The target is a putative conserved transcriptional regulator of the XRE family, from Desulfovibrionaceae.

Target sequence: MNDLQTAFGDHLRFLRKAKNMTQEKLAEKSGLSVQYLGDVERGKANPTIAILEKIGSALEVSLVELFDIEDFQAHSDDLRQFVQEYVIRADSESIRRLYGIIRIISS

Starting nanobody, numbered sequentially along the chain: EVQLVESGGGLVQAGGSLRLSCAASGFTSTNTSTYWYRQAPGKEREWVAAIFSGGLTYYADSVKGRFTISRDNSKNTVYLQMNSLKPEDTAVYYCNVDERLGRYNDYDYWGQGTQVTVSS

Structure prediction before any mutation:
Amino acid sequence: MNDLQTAFGDHLRFLRKAKNMTQEKLAEKSGLSVQYLGDVERGKANPTIAILEKIGSALEVSLVELFDIEDFQAHSDDLRQFVQEYVIRADSESIRRLYGIIRIISS
Amino acid sequence: EVQLVESGGGLVQAGGSLRLSCAASGFTSTNTSTYWYRQAPGKEREWVAAIFSGGLTYYADSVKGRFTISRDNSKNTVYLQMNSLKPEDTAVYYCNVDERLGRYNDYDYWGQGTQVTVSS
């Protein structure tokens, strides 16, 4: 189990519960299955940037808020590797969305 | 059997303080997080504060700096210390305990609620 995936999953579950949402409701608003959303929260799934955008929209939080996880500061080299591998495997739509996110956080 | 009992509510004047307790029993996992929510008459329930199994705490913007959530593991009890209370803090306060049972099932449990009334 990846420490980042576990940390992100815990953070996502917190954000969802802070919005007073069930997994079923968030999955419905995100266009995801309840099982897949549950797997993300349990740290068992590695969601794409496109899936993260759907989740963030459904929670009405910014992507900055969605990635505001405690672990970012402790493991920068691991995070770099994660992002590099994602970029290598991502499809064209996911890359376009990632570019948009980077523009927002870099401005 | 899982049981949650909130206590410590009451009537207090604006500017005053209360400490709510959430006493928990019957859990099968030590990996629990506790959330406090509140619901004013005619409104949707809203989140107030949380304390995670690892001890991290989080607060809604409306209560930051006034409320403090803490845990006493020896009593299996989570507290919400509420200072500088305002009339808009008037609500029924509920604790919710979120029990993680590994990869298959996540359960949460609700208490019955305790009334907090803040007079102006």
């Amino acid at each position: 189990m990846n420490d980042l995936q576990t940390a992100f999953g815990d953070h996502l579950r917190f954000l969802r519960k802070a919005k007073n949402m069930t997994q079923e409701k968030l999955a419905e608003k995100s266009g995801l299955s309840v099982q897949y959303l549950g797997d993300v929260e349990r740290g068992k799934a590695n969601p794409t940037i496109a899936i993260l955008e759907k989740i963030g929209s459904a929670l009405e939080v910014s992507l900055v808020e969605l990635f505001d996880i405690e672990d970012f500061q402790a493991h920068s080299d691991d995070l770099r590797q994660f992002v590099q591998e994602y970029v290598i495997r991502a499809d064209s739509e996911s890359i376009r969305r990632l570019y948009g996110i980077i523009r927002i956080i870099s401005s | 059997e899982v049981q949650l009992v909130e206590s410590g509510g009451g009537l207090v004047q604006a500017g005053g303080s209360l400490r709510l307790s959430c006493a928990a029993s019957g859990f099968t996992s030590t990996n629990t997080s506790t959330y406090w929510y509140r619901q004013a008459p005619g409104k949707e329930r809203e989140w107030v504060a949380a304390i995670f199994s690892g001890g991290l705490t989080y607060y809604a913007d409306s209560v930051k700096g006034r409320f403090t959530i803490s845990r006493d593991n020896s009593k299996n009890t989570v507290y919400l210390q509420m200072n500088s209370l305002k009339p808009e803090d008037t609500a029924v306060y509920y604790c919710n305990v979120d029990e993680r049972l590994g990869r298959y099932n996540d359960y949460d449990y609700w208490g019955q609620g305790t009334q907090v009334t803040v007079s102006s």

Nothing here is measured; every structure and every effect on binding is a computed prediction.

What is the verdict on A50G+Y58L+Y104F: a help, a hindrance, or neither for binding?

Prediction: A hindrance. In the starting binder, CDR2's Y58 rests on target F14 and A50 grazes it, while CDR3's Y104 brushes target R42. The mutant cannot be placed reliably, perhaps because smaller side chains cover F14 less well. The starting design remains the incumbent, the best so far and the basis for the next mutant.

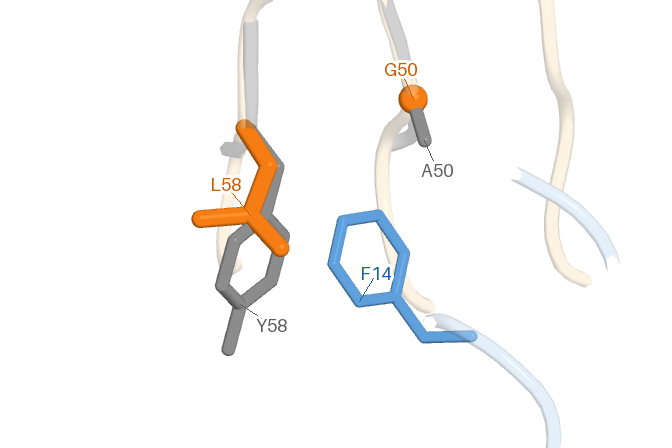
Y58L and A50G near target F14, overlaid on the incumbent's pose, with old side chains gray, new ones orange and target residues blue. In every panel, a dashed line is a polar contact in that particular model; the text follows the consensus of the predictions, so the two can differ.

Can you explain whether Y35F+D98E gains or loses affinity compared with the incumbent?

Prediction: It loses affinity. CDR1's Y35 lies against target F14 and K17, and CDR3's D98 forms a salt bridge with target R13. The mutations remove a hydroxyl and lengthen an acid, but without a dependable model of the complex, the cause stays open.

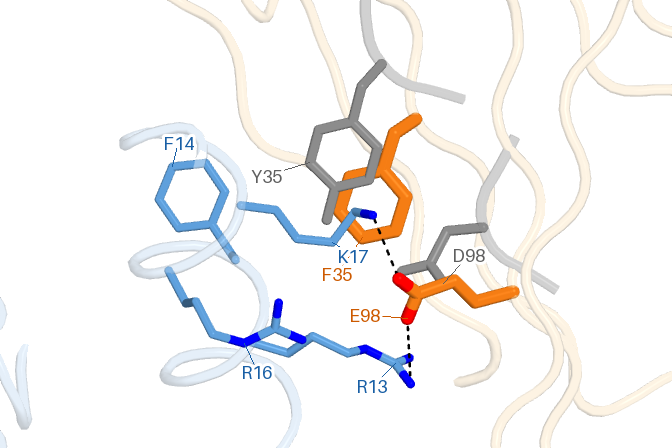
D98E and Y35F beside target R13, F14, R16 and K17.

Does S33A+D98E weaken or strengthen binding?

Prediction: It weakens binding. CDR1's S33 has no stable target contact to lose, and the mutant's placement is uncertain. D98E, shared with the previous mutant, may fit this incumbent poorly, though it is not tested alone.

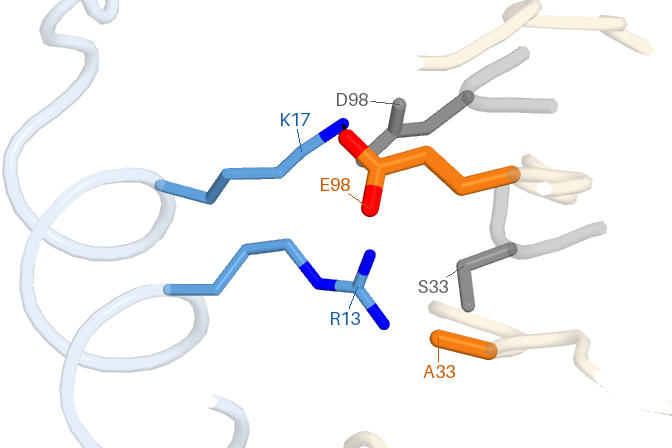
D98E and S33A with target R13 and K17.

Could F52G+L56P+Y104L cost the binder some of its grip?

Prediction: Yes, the grip loosens. In CDR2, glycine removes the F52 ring that meets target F14, and proline constrains the backbone where L56 skims target E70. CDR3 also loses its ring near target R42. Any of these could matter, as no convincing bound arrangement emerges.

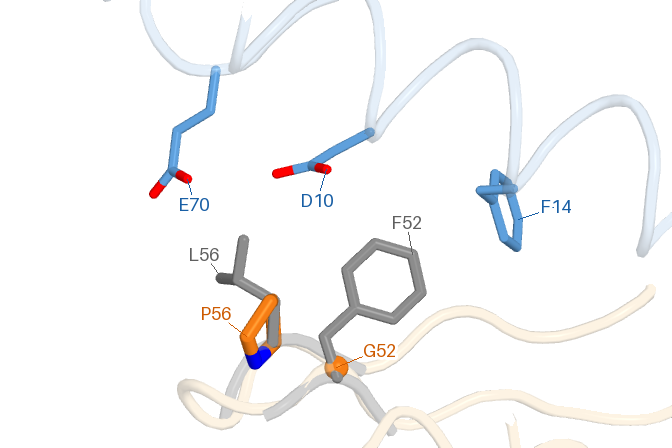
L56P and F52G, overlaid on the incumbent's pose, near target D10, F14 and E70.

Is T57I+R100F+R103D likely to strengthen binding?

Prediction: No, it is probably neutral. In CDR3, F100 keeps contact with target R13 but gives up a salt bridge to target D10, and D103 loses backbone hydrogen bonds to target R42 and K44. In CDR2, I57 only grazes target E70, while Y58 gains a hydrogen bond to target H11. Gains and losses may cancel, and the incumbent stays.

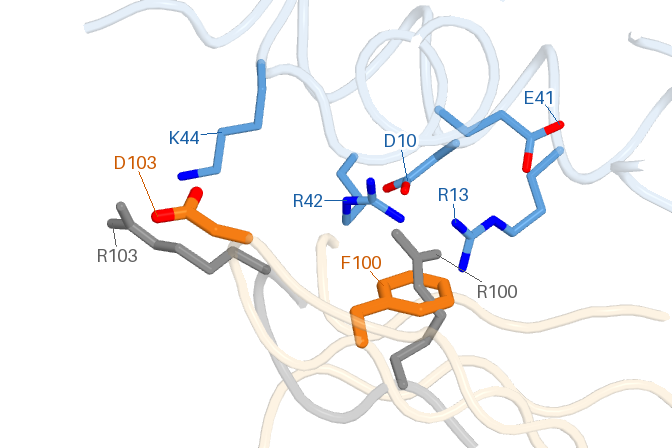
R100F and R103D among target D10, R13, E41, R42 and K44.

Would you call D98S+R100K a help, a hindrance, or neither?

Prediction: A hindrance. In CDR3, serine lacks the charge that pairs D98 with target R13, and lysine may not reproduce R100's links to target D10 and the E41 backbone. This is inference, since the mutant's position on the target is unresolved.

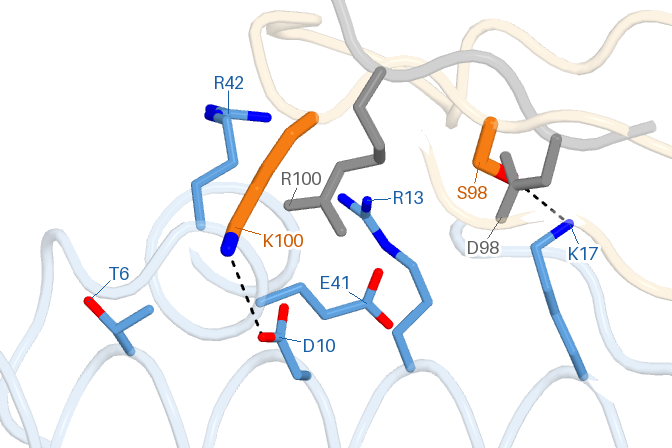
R100K and D98S near target D10, R13, K17 and E41.

Does T32D+Y35F+R100F gain or lose affinity against the incumbent?

Prediction: It gains affinity. The binder shifts, and CDR3's F100 lies against target R42, whereas R100 sat near the like charge of target R13. In CDR1, F35 keeps the contacts with target F14 and K17, and D32 has no steady partner. Binder Y58 gains a hydrogen bond to target H11. Less repulsion may help, but R100F also appeared in a neutral mutant, so it cannot take sole credit. All three mutations are carried forward.

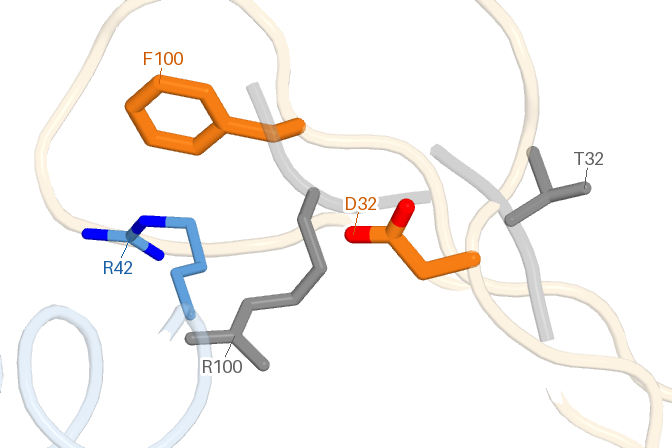
R100F and T32D with target R42, the old binder overlaid on the new pose.

Does L56I+N96D+D106V weaken or strengthen binding?

Prediction: It weakens binding. In CDR3, valine forfeits D106's salt bridges to target R13 and R42 and its hydrogen bond to target Q23. CDR2's I56 loses most of leucine's packing against target I69 and D71. Binder D96 turns a hydrogen bond with target K17 into a salt bridge, apparently too little to compensate.

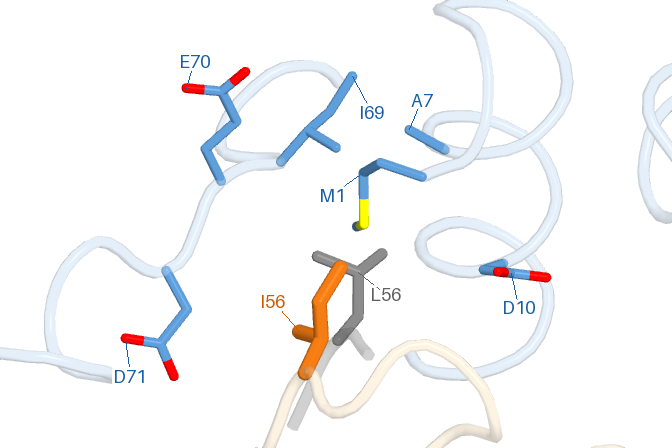
L56I near target A7, I69, E70 and D71.

Could Y58W+D98S+Y104H cost the binder some of its hold?

Prediction: Yes, the hold loosens. CDR2's W58 still covers target H11 and F14 but lacks tyrosine's hydrogen bond to H11. In CDR3, S98 replaces salt bridges to target R13 and K17 with a hydrogen bond to K17, and H104 bonds to target Q35 instead of R42. Lost charge pairing is one plausible cause.

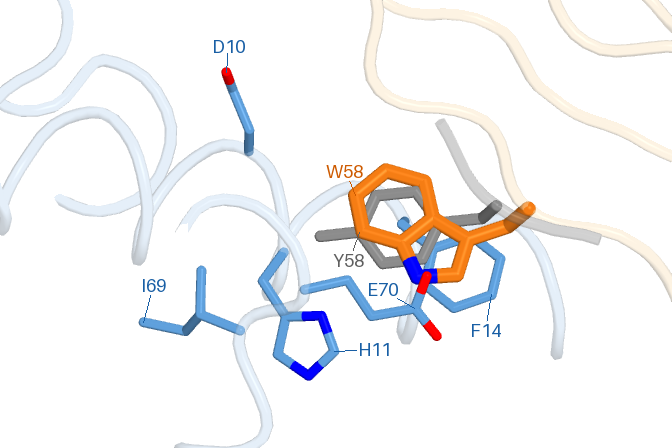
Y58W beside target H11, F14 and E70.

Is D98E+N105P likely to strengthen binding?

Prediction: Yes, and by a large margin. In CDR3, the longer E98 keeps the salt bridges to target R13 and K17 and also reaches R16. P105 nestles against target E24 and V34, which asparagine only brushed, and may stiffen the loop. Binder D32 now pairs with target R42, and binder Y104 bonds to the backbone of target G38. D98E appeared in weaker mutants earlier, so its value probably depends on its surroundings. Both mutations join the incumbent.

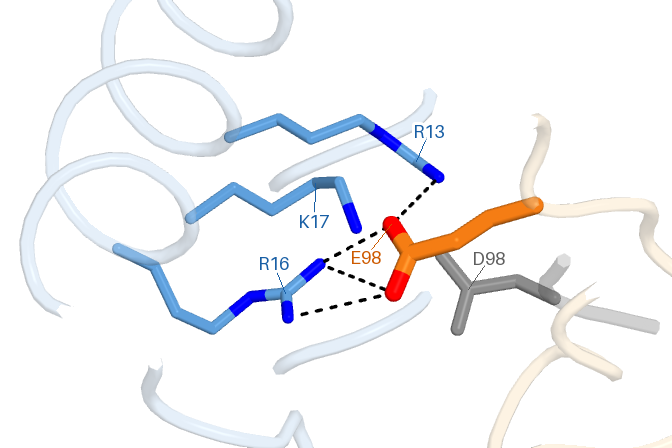
D98E with target R13, R16 and K17.

What is your verdict on F35Y+Y58L+P105N: help, hindrance, or neither?

Prediction: A large hindrance. The mutant restores a CDR1 hydroxyl near target F14 and K17, removes the CDR2 tyrosine bonded to target H11, and undoes the CDR3 proline against target E24 and V34. No trustworthy complex results, so the blame cannot be divided.

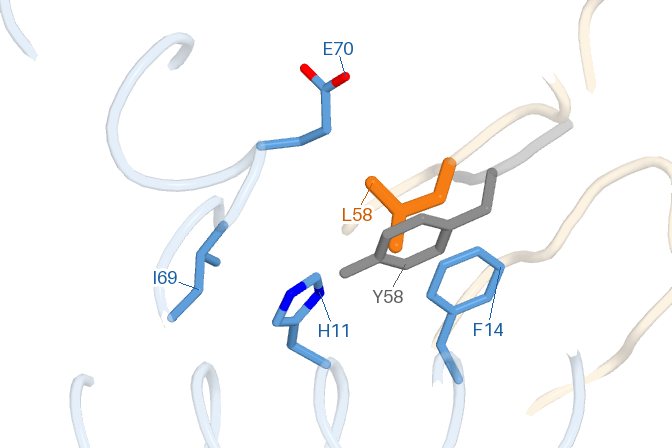
Y58L near target H11, F14, I69 and E70.

Can you say whether T30S+S33A+T57I gains or loses affinity?

Prediction: It gains affinity. Before and after, CDR1 position 30 has no steady contact, position 33 grazes target R13, and CDR2 position 57 grazes target E70. Binder F35 even loses its packing with target F14, so the contacts do not explain the gain. This mutant becomes the incumbent.

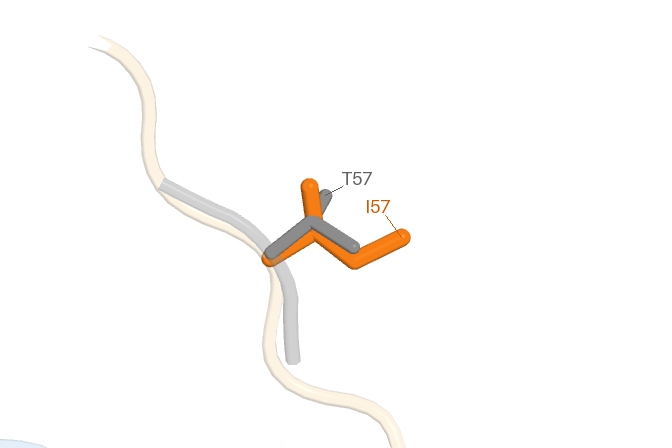
T57I, with no target residue close enough to be drawn.

Does D32E+L56H weaken or strengthen binding?

Prediction: It weakens binding. CDR1's E32 keeps the salt bridge to target R42 but loses the one to R13. CDR2's H56 forms hydrogen bonds with target D10 and D71 but gives up leucine's contact with target I69. The new polar bonds may not repay the lost charge pairing and hydrophobic packing.

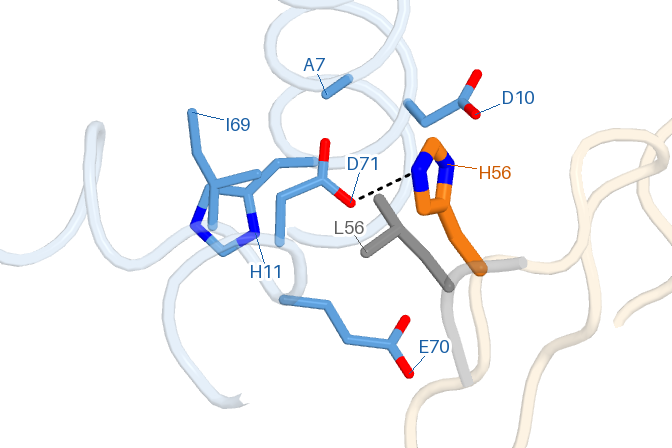
L56H among target A7, D10, I69 and D71.

Could I57L+E98W+Y104S cost the binder some grip?

Prediction: Yes, the grip loosens greatly. In CDR3, W98 lies against target R16 and K17 but cannot form glutamate's salt bridges. S104 bonds to target R42 but loses tyrosine's packing and hydrogen bonds at target G38 and D39. CDR2's L57 skims target E70 as before, making the CDR3 mutations the likelier causes.

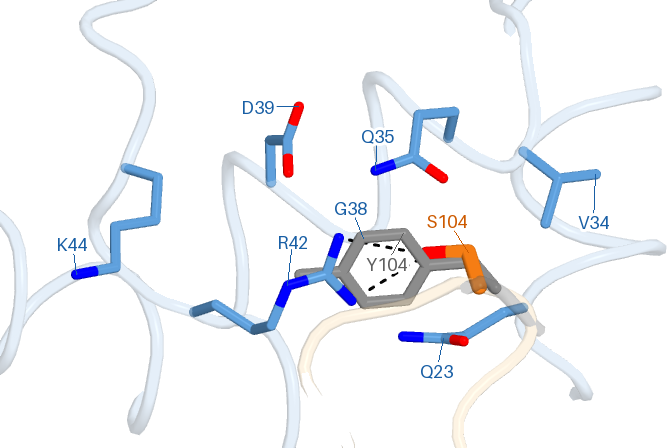
Y104S near target V34, Q35, G38, D39 and R42.

Is F52Y+Y58R+P105L likely to strengthen binding?

Prediction: No, it probably weakens it severely. In CDR2, Y52 gains hydrogen bonds to the target backbone but stops packing against target F14, while R58 gains a salt bridge to target E70 but stops packing against H11. CDR3's L105 loses contact with target E24. Close fit of the rings may matter more here than added polar bonds.

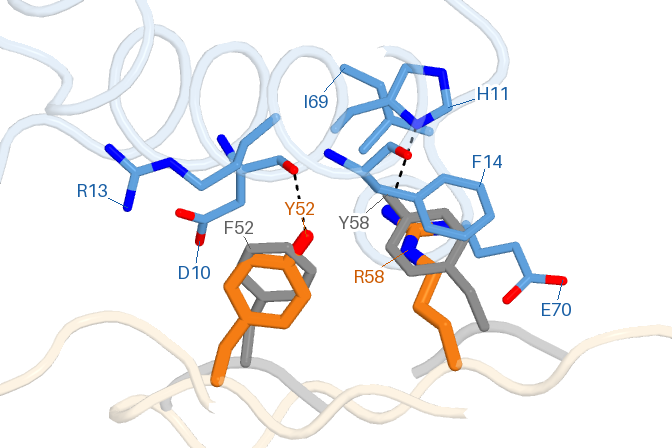
Y58R and F52Y beside target D10, H11, F14 and E70.

Is D32Y+A33G+F35Y a help, a hindrance, or neither?

Prediction: A major hindrance. All three sit in CDR1. Y32 loses aspartate's salt bridges to target R13 and R42, G33 loses a faint touch on R13, and Y35 still meets target K17. Binder Y104 also lets go of target G38. Removing the acid is a plausible cause, though glycine may loosen the loop too.

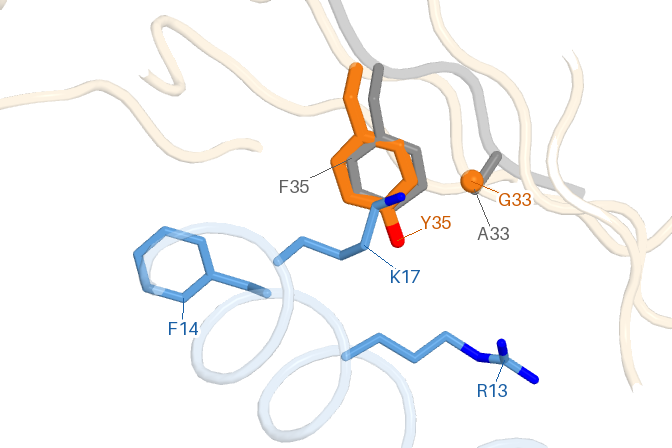
F35Y and A33G with target R13, F14 and K17.

Compared with the incumbent, does G55Y+Y58W+Y104A gain or lose affinity?

Prediction: It loses a great deal of affinity. CDR3's A104 still meets target V34 and Q35 but no longer reaches G38, D39 or R42. In CDR2, W58 again lacks the hydrogen bond to target H11, and Y55 adds only a glancing contact with target F82. The losses suggest that both original tyrosines fit their sites well.

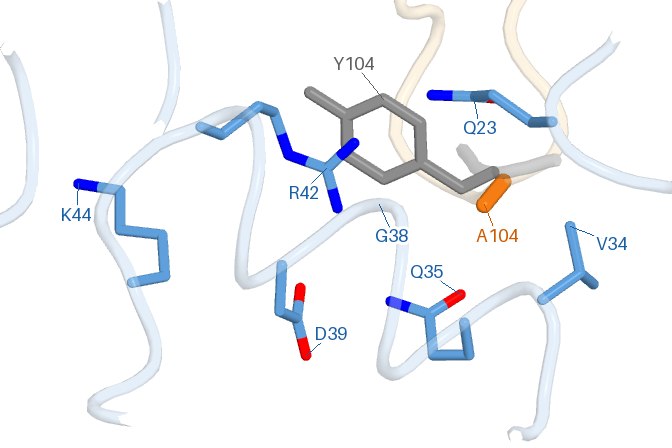
Y104A near target V34, Q35, G38, D39 and R42.

Does F52Q+F100Y+D106Y weaken or strengthen binding?

Prediction: It weakens binding sharply. CDR2 loses the ring against target D10 and F14. CDR3 gains a hydroxyl near target R42 and trades the acid paired with target R13 and R42 for a bulky neutral ring. Those losses could explain the result, but the mutant cannot be positioned with confidence.

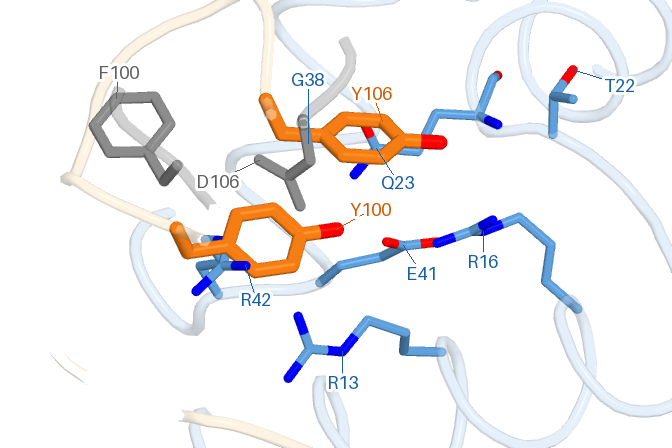
D106Y and F100Y, overlaid on the incumbent's pose, near target R13, Q23, E41 and R42.

The best design overall is the starting nanobody with T30S+T32D+S33A+Y35F+T57I+D98E+R100F+N105P. It is predicted to bind far better than the start, through a confidently modelled interface.

Final sequence: EVQLVESGGGLVQAGGSLRLSCAASGFTSSNDATFWYRQAPGKEREWVAAIFSGGLIYYADSVKGRFTISRDNSKNTVYLQMNSLKPEDTAVYYCNVEEFLGRYPDYDYWGQGTQVTVSS

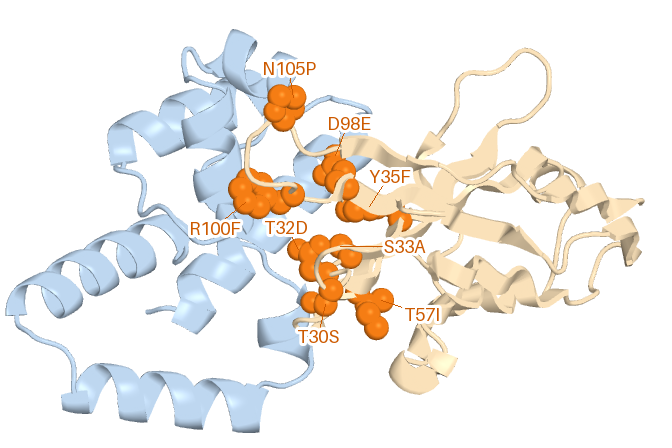
The whole final complex, with the target pale blue, the binder pale orange and side chains that differ from the start as orange spheres.

What does this target want from a binder?

The predictions favor acids facing the target's basic residues: binder D32 and D106 at target R13 and R42, binder E98 at target R16 and K17, and binder D108 at K17. Binder F35, Y37 and N96 also surround that lysine.

Around these charges, they favor rings and nonpolar side chains. Binder W47, F52 and Y58 cover target F14, with Y58 also bonding to target H11, and binder L56 meets target A7 and I69. In CDR3, F100 lies on target R42, Y104 spans the target surface from V34 to R42, and P105 fits against target E24 and V34.

The predictions disfavor mutants that remove the acids at binder positions 32, 98 or 106, shrink Y104, or replace F52, L56, Y58 or P105, even when new polar bonds appear. Because every mutant combines mutations, these preferences rest on combinations, and no single substitution is isolated.